# Minibinder replacements against sarcosine oxidase subunit gamma

Target, sarcosine oxidase subunit gamma from Cellvibrionales (possibly one domain of it): MSKLDAQTVILESPLHYFSKISSHPTSSSQLFNGDLEFGVVAKEMSLGCQLNLRGDTSDERFVTGVKTVLGVALATAPGTYQYNSDTAVYWLGPNEWLITSAKEAAELEALLRSKLEGHIAIVDVSGGQTLVNLRGHGVRTLLKKASVYDFYSWTDAVPGTGRCAQTTFAKATAIIANRTDGSFDIIIRRSFSDYIAQWLLDAAQEYGCRIESC

Starting binder: EKLTLDIPPGASKEEAKKNLRKFAEEWEKRKAAKGDDDDDDEDDEFVRRTLYYLTKKYFLHDN

Structure prediction before any mutation:
């Protein structure tokens, strides 16, 4: 039997522990040269601007104004998100969305306020959450163990739109969204990112794991 | 070049420790070469936390 595929993992403040345990000179560094297929590959990605938006989708001016400013239509169907190359809009509830963007939060908020009228709320929540992308053959199985929500049956996203759910991941609340390549994004408060790391450790024992760093 | 931490399926504890040590040493070398004013570490907070937890798991609980 050939060797099993391996997986990638992501983390934390190592300096304290490495000074205690890596007292010896290092052996020559060798990068892995295998074309190993890992069951779970993880990479932290920047969310940038994070705005919480509330408003009324029955008001066509609101819907049109958001699309004009963001270049992305509001996600109006439950459990969906809409996205382009730098901005995503996640449905959180009937009148509530999370907007993520590479654009500057203050400028984006100001543009939204200048175009939108009526009973709206915009709150800058930037920096509160991070995004970990998970890809590989083991990801759906990992999600099945980590959450009661059924991601296993989800089809992949299509260009411009996908599915999302705000639900429990391990012991924390997260937004979990699919991508066109079969991977999943886990949007979670930074204080709870350890739960993802712990689940990746468990996946490493079964599927192998790879963590990609910038 | 992108740096990766690899834990192959079925890796022994010793293989995992070796790979973790290699990744951590290269990670520290790259951070030192970039200097203190490089702010890319916000985007690598998850990597930093994963290294902490894995080091604790494999090296500090090896008693």
């Amino acid at each position: 039997m050939s060797k099993l595929d391996a997986q990638t993992v992501i983390l934390e403040s190592p300096l304290h522990y490495f000074s205690k345990i890596s007292s010896h000179p290092t052996s020559s560094s060798q990068l892995f040269n295998g074309d190993l297929e890992f069951g779970v590959v993880a990479k932290e990605m920047s969310l940038g601007c994070q705005l919480n938006l509330r408003g009324d989708t029955s008001d066509e001016r609101f819907v049109t104004g958001v699309k004009t400013v963001l270049g992305v239509a509001l996600a109006t169907a439950p459990g969906t998100y809409q996205y382009n190359s730098d901005t995503a809009v996640y449905w959180l509830g009937p009148n509530e969305w999370l907007i993520t963007s590479a654009k500057e939060a203050a400028e984006l908020e100001a543009l939204l306020r200048s175009k939108l009228e009526g009973h709206i709320a915009i709150v800058d929540v930037s920096g509160g959450q991070t995004l970990v992308n998970l890809r590989g053959h083991g990801v759906r199985t990992l999600l099945k163990k980590a959450s009661v929500y059924d991601f296993y049956s989800w089809t992949d996203a299509v260009p411009g739109t996908g599915r999302c759910a705000q639900t429990t991941f391990a012991k924390a609340t997260a937004i979990i969204a699919n991508r066109t390549d079969g991977s999943f994004d886990i949007i979670i408060r930074r204080s709870f990112s350890d739960y993802i790391a712990q689940w990746l450790l468990d996946a490493a024992q079964e599927y192998g794991c790879r963590i990609e760093s910038c | 070049e992108k740096l990766t931490l690899d834990i192959p399926p079925g890796a022994s504890k010793e293989e995992a420790k070796k790979n973790l040590r290699k990744f951590a040493e290269e990670w520290e070398k790259r951070k030192a070469a970039k200097g203190d004013d490089d702010d890319d570490d916000e985007d690598d907070e998850f990597v930093r936390r994963t290294l902490y937890y894995l080091t604790k798991k494999y090296f500090l609980h090896d008693n």

All structures and binding outcomes below were computed, and none was measured.

## Trial 1: K2Y/I7L/N19L/Y53S

Predicted affinity fell sharply with K2Y/I7L/N19L/Y53S, and the starting binder remained the reference. Binder K2 had formed a salt bridge with target E212, I7 a backbone hydrogen bond with target C209, and Y53 had rested against target Q198 and L201; N19 had no lasting contact. The variant could not be placed reliably. Losing the charge or the aromatic ring may have mattered, but the four effects were inseparable.

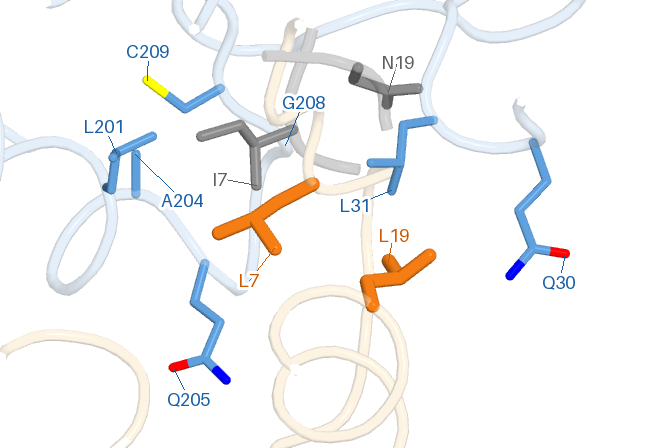
I7L and N19L near target L201, A204 and C209, with old side chains gray, new ones orange and target residues blue. Here and below, any dashes link polar atoms that lie close in one sampled model; some don't hold up in repeat predictions, and the text doesn't count them.

## Trial 2: P8V/E45R/V47F/T55Y

P8V/E45R/V47F/T55Y ranked lower than the reference and was dropped. Binder P8 had only grazed target F38 and G208, while E45 and V47, in the binder's second helix, lay loosely by target E44. T55 had no stable partner. The variant's position was uncertain, and such faint original contacts did not explain the decline.

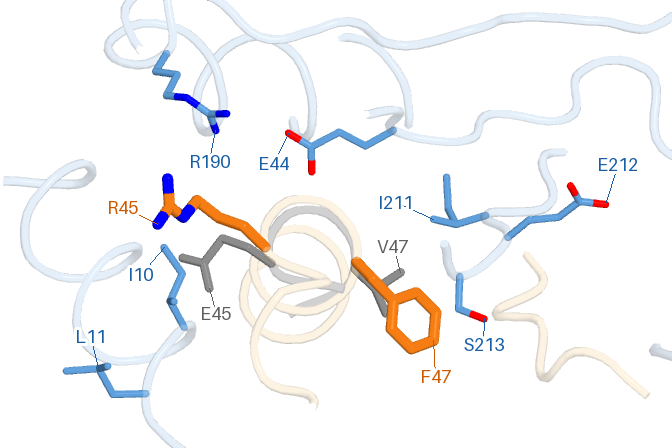
V47F and E45R with target E44, R190, I211 and S213.

## Trial 3: V47S/Y52S

The pair V47S/Y52S was predicted to be harmful and was not kept. Binder V47 had brushed target E44, E212 and S213, and Y52 had no persistent contact. No dependable complex emerged. Serine is small and favors helices only weakly, so the replacements may have loosened the binder's second helix.

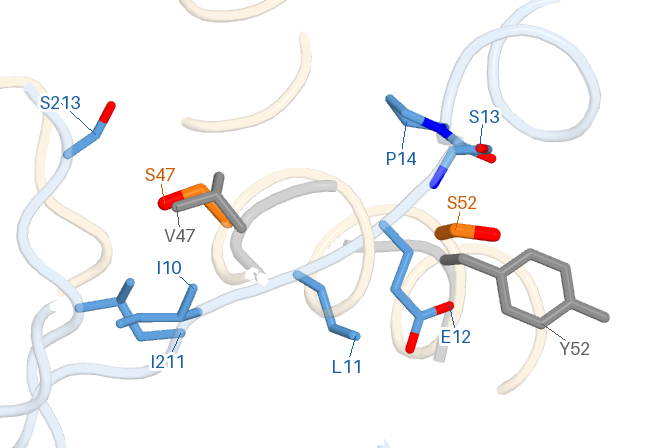
V47S and Y52S laid onto the reference pose, with target I211 and S213.

## Trial 4: I7T

I7T alone lowered predicted affinity, leaving the reference unchanged. Position 7, in the binder's strand, had hydrogen-bonded to target C209 through its backbone. Threonine could in principle make the same bond, yet the binding arrangement became uncertain. A larger, fully nonpolar side chain may have been needed to support the strand.

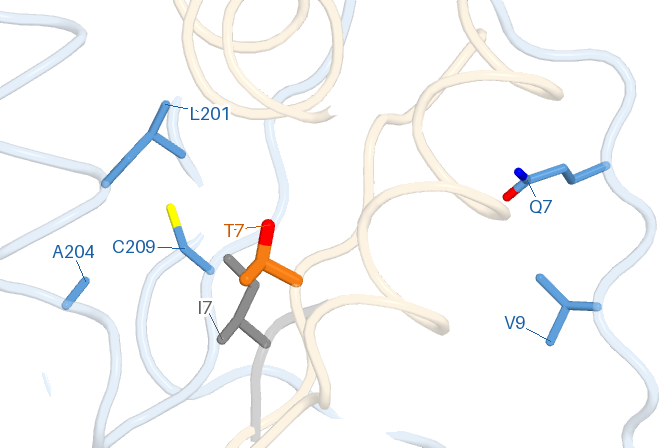
I7T with target L201, A204 and C209.

## Trial 5: K34R

K34R was predicted to be harmless but brought no gain, so it was not adopted. The replacement preserved a positive charge in the binder's first helix. Although the binder shifted on the target, neither lysine nor arginine held a steady contact, consistent with the flat result.

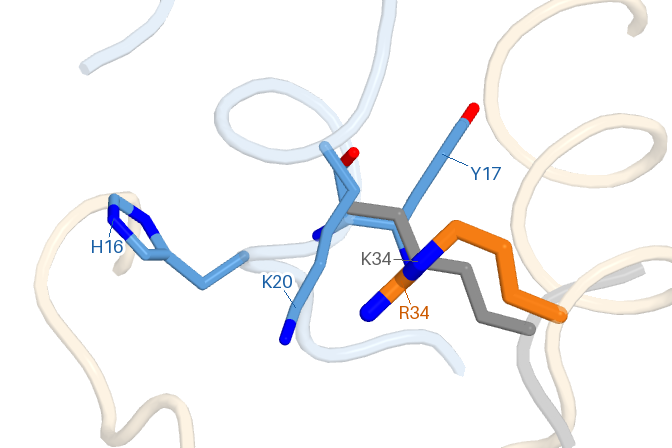
K34R with target H16, Y17 and K20, the old binder laid onto the new pose.

## Trial 6: Y53F

With Y53F, predicted affinity stayed about level, and the reference kept its tyrosine. Binder Y53 had packed against target Q198 and L201; in a shifted pose, phenylalanine retained only Q198. The hydroxyl therefore seemed dispensable in this design as long as the ring remained.

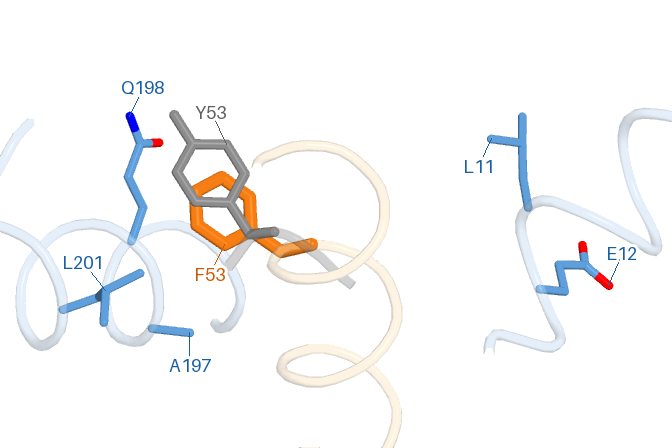
Y53F with target A197, Q198 and L201.

## Trial 7: T50H

T50H ranked lower and was discarded. From the binder's second helix, T50 had leaned on target I211. With histidine, no trustworthy placement was found. A bulkier, polar ring probably fitted badly where the helix approached this hydrophobic surface.

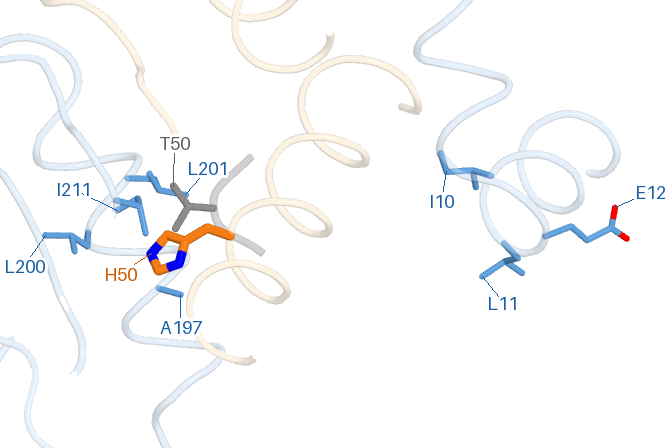
T50H with target A197, L200, L201 and I211.

## Trial 8: L5N/W27Q

A large fall in predicted affinity followed L5N/W27Q, and neither replacement was retained. Binder L5 had engaged target I211 through both backbone hydrogen bonding and packing, while W27, in the first helix, had only skimmed target S213. The variant had no well-defined pose. Both replacements turned hydrophobic side chains polar, which could have weakened the interface, the binder's core or both.

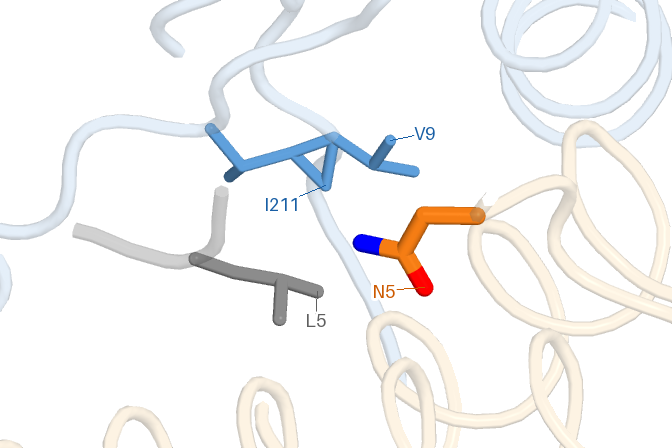
L5N laid onto the reference pose, with target V9 and I211.

## Trial 9: K2N/E42R

K2N/E42R ranked about even with the reference and was not carried forward. Binder K2 had paired with target E212 while lying near the like charge of target R135. As the pose moved, N2 gave up both and only grazed target S213 and C214. In a binder loop, R42 gained a backbone hydrogen bond to target R190, which E42 had scarcely reached. The salt bridge at position 2 appeared expendable, unless these other changes compensated.

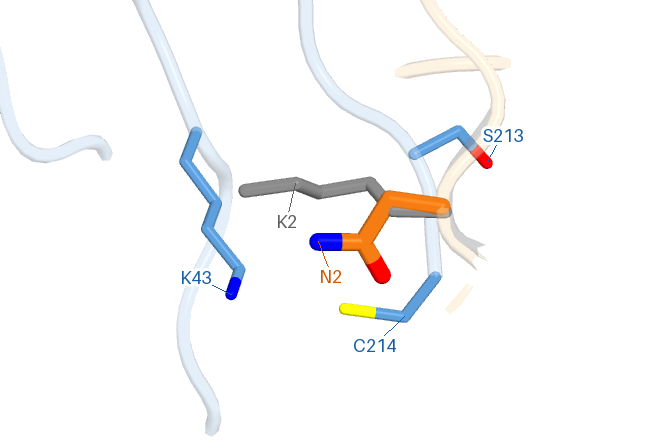
K2N with target K43, S213 and C214, the old binder laid onto the new pose.

## Trial 10: T4D/P9W/T50Y/L51Y

T4D/P9W/T50Y/L51Y was predicted to be very harmful and was rejected. Binder T4 had lain against target R210 and E212, P9 against target Y207 and G208, and T50 against target I211; L51 had no regular partner. The new complex was too uncertain to interpret. Crowding at position 50 would agree with trial 7, but any of the replacements could have contributed.

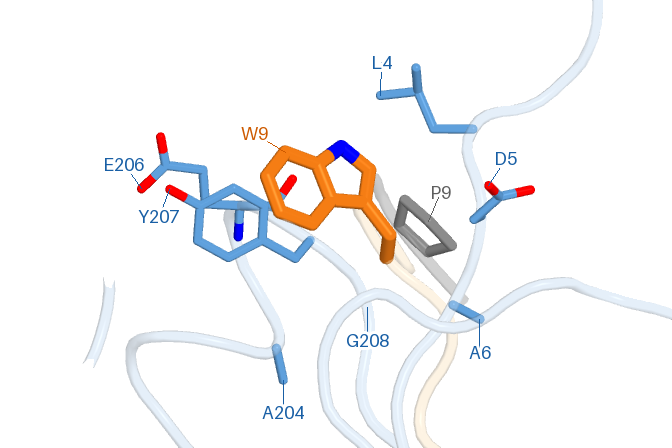
P9W laid onto the reference pose, with target E206, Y207 and G208.

## Trial 11: K34R/R49H

Predicted affinity rose with K34R/R49H, which became the reference. Binder R34 again had no steady contact. In the second helix, R49 had formed a salt bridge with target D194, whereas H49 packed against both S193 and D194. The binder shifted: its E45 gained a salt bridge with target R190, though near the like-charged target E44, and its T50 moved from target I211 to L201.

Because K34R alone had been neutral, R49H was the likelier cause. The shorter side chain may have let the helix settle more favorably.

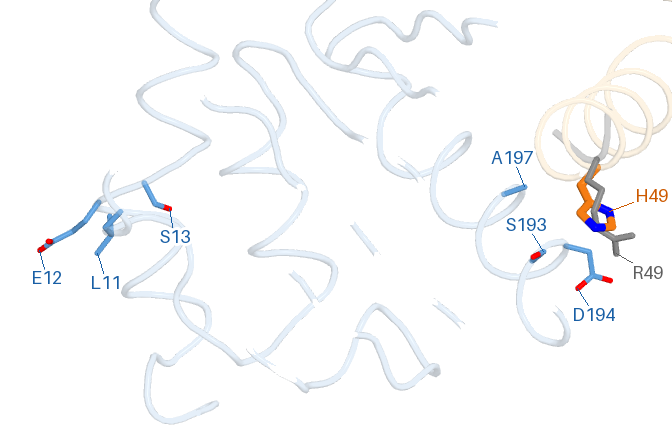
R49H with target S193, D194 and A197.

## Trial 12: D6Y/I7L/E45V/H49A

D6Y/I7L/E45V/H49A ranked far below the new reference and was set aside. Binder D6 had packed on target F38 and paired with target R210, E45 had paired with target R190, and H49 had rested on target S193 and D194. I7 had supplied the backbone bond to target C209. No reliable pose remained. Removing both acids and the histidine ring plausibly cost support along the strand and helix, though no single cause was isolated.

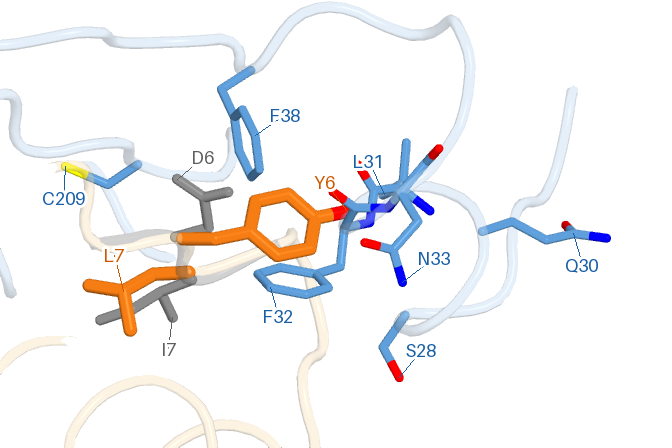
D6Y and I7L laid onto the reference pose, with target F38 and C209.

## Trial 13: T50A

T50A was predicted to be helpful and was carried forward as the reference. Binder T50 had packed against target L201, while alanine only lightly touched target A197, L201 and I211. In the shifted complex, binder F46 gained packing on target I196 and L3 added a backbone hydrogen bond to target S213, although binder F23 lost its contact with S213.

A small, helix-favoring residue may have let its neighbors fit better. That reading also suited the poorer results with histidine and, in combination, tyrosine.

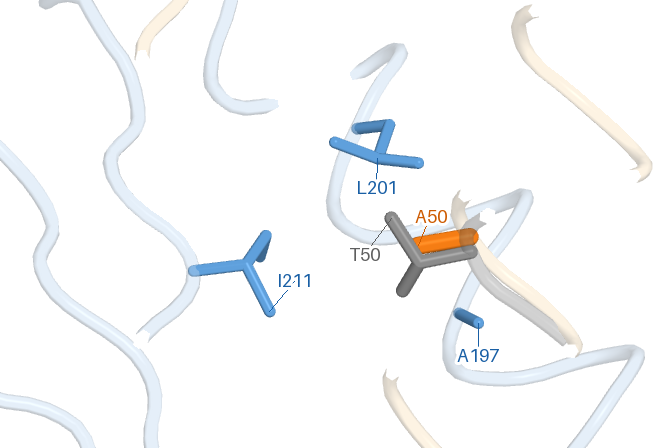
T50A with target A197, L201 and I211.

## Trial 14: K29A/D43R

Predicted affinity was essentially unchanged by K29A/D43R, so the reference stood. Position 29, in the binder's first helix, held no lasting contact before or after. Loop residue D43 had none either, and R43 merely brushed target E44 and C214 as the pose shifted. Reversing the charge created no salt bridge, which may explain the lack of benefit.

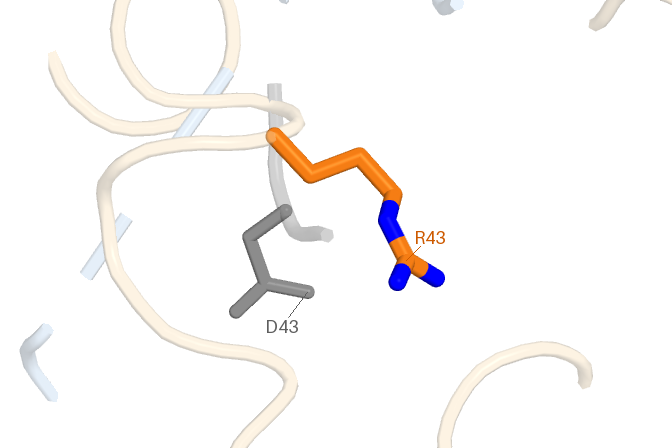
D43R, with the old binder laid onto the new pose and no target residue close enough to draw.

## Trial 15: L5W

L5W by itself made predicted affinity fall steeply and was not kept. Binder L5 had paired its backbone with that of target I211, and with tryptophan the binder could not be positioned with confidence. The large indole probably crowded the strand pairing. Together with trial 8, this suggested a need for a medium-sized hydrophobic residue, although asparagine had not been tested alone.

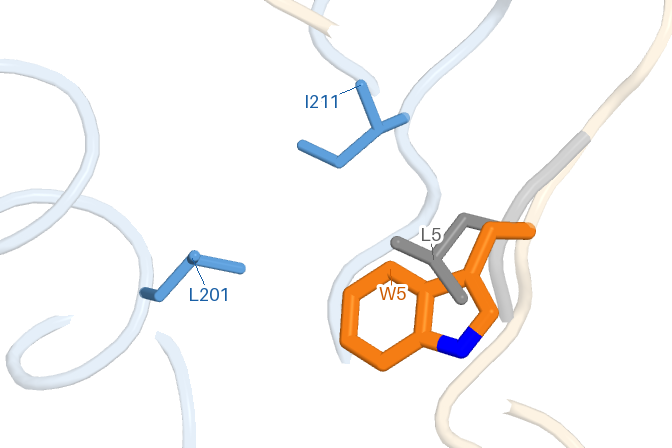
L5W laid onto the reference pose, with target L201 and I211.

## Trial 16: L3I/I7L/E25R/E26A

L3I/I7L/E25R/E26A ranked higher and replaced the reference. Binder I3 kept the backbone pairing with target S213 but lost leucine's additional hydrogen bond there, and L7 kept the bond to target C209. Positions 25 and 26, in the first helix, had no steady target contact in either form. Packing appeared between binder K2 and target C214, binder L5 and target I211, and binder F23 and target S213.

The strand may have seated more snugly, but no replacement could be credited individually. I7L had also been present in trials 1 and 12, so leucine there was evidently tolerable in the right setting.

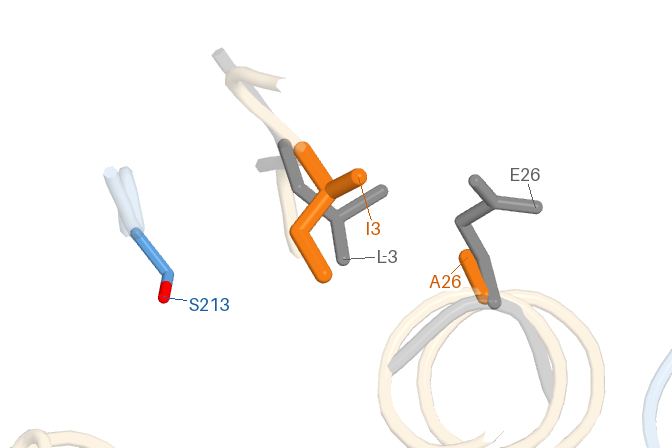
L3I and E26A with target S213, the old binder laid onto the new pose.

## Trial 17: L7I/E15Q/Y53A/Y58N

With L7I/E15Q/Y53A/Y58N, predicted affinity fell a long way, and the reference was retained. Binder Y53 had packed on target Q198, L201 and D202 and hydrogen-bonded to D202; alanine packed only on target D194. N58 lost tyrosine's faint contact with target Q205, and position 15 stayed without a stable partner. Binder K57 also lost its salt bridge to target D202, P8 its packing on target F38, and F46 its packing on target L200.

New packing did not compensate: binder I7, still bonded to target C209, reached L201 and A204, while binder E45 and F46 gained target R190 and S193, respectively. Losing the ring at position 53 was a plausible cause, consistent with trials 1 and 6, but it was not isolated.

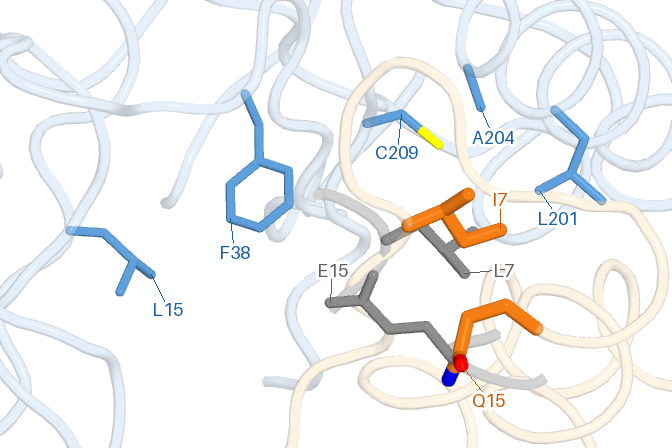
L7I and E15Q with target F38, L201, A204 and C209.

## The best design and what the target favored

The best design came from trial 16 and carried L3I/I7L/E25R/E26A/K34R/R49H/T50A. It ranked far higher than the start, with a confidently predicted interface.

Final binder: EKITLDLPPGASKEEAKKNLRKFARAWEKRKAARGDDDDDDEDDEFVRHALYYLTKKYFLHDN

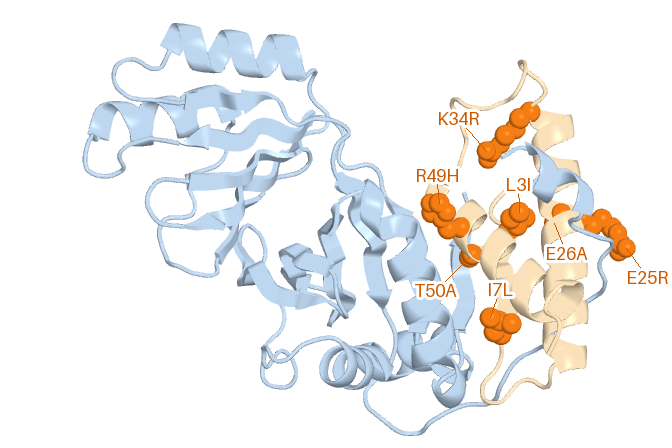
The final complex, with the target pale blue, the binder pale orange and side chains differing from the start as orange spheres.

The predictions favored a binder strand running along the target's own, with positions 3, 5 and 7 hydrogen-bonded through the backbone to target S213, I211 and C209. Aliphatic side chains suited these positions, especially leucine at 5. Binder T4 lay against target R210 and E212, acidic D6 paired with R210, and P8 and P9 covered target F38, Y207 and G208. From the first helix, binder F23, R30 and R34 met the target's end at S213 and C214, although K34R alone had brought no predicted gain.

On the binder's second helix, the models favored a small residue at 50, probably histidine over arginine at 49, and an aromatic ring at 53, with L54 beside it on target L201. Binder F46, never varied, packed into the hydrophobic patch of target V132, I196, A197, L200 and I211. Salt bridges from binder E45 to target R190 and binder K57 to target D202 flanked these contacts.

The clearest things to avoid, according to the predictions, were tryptophan at binder position 5, threonine at 7 and bulk at 50. Shrinking residue 53, making residue 5 polar or removing the acids at 6 and 45 also looked risky, though only on the evidence of combined replacements.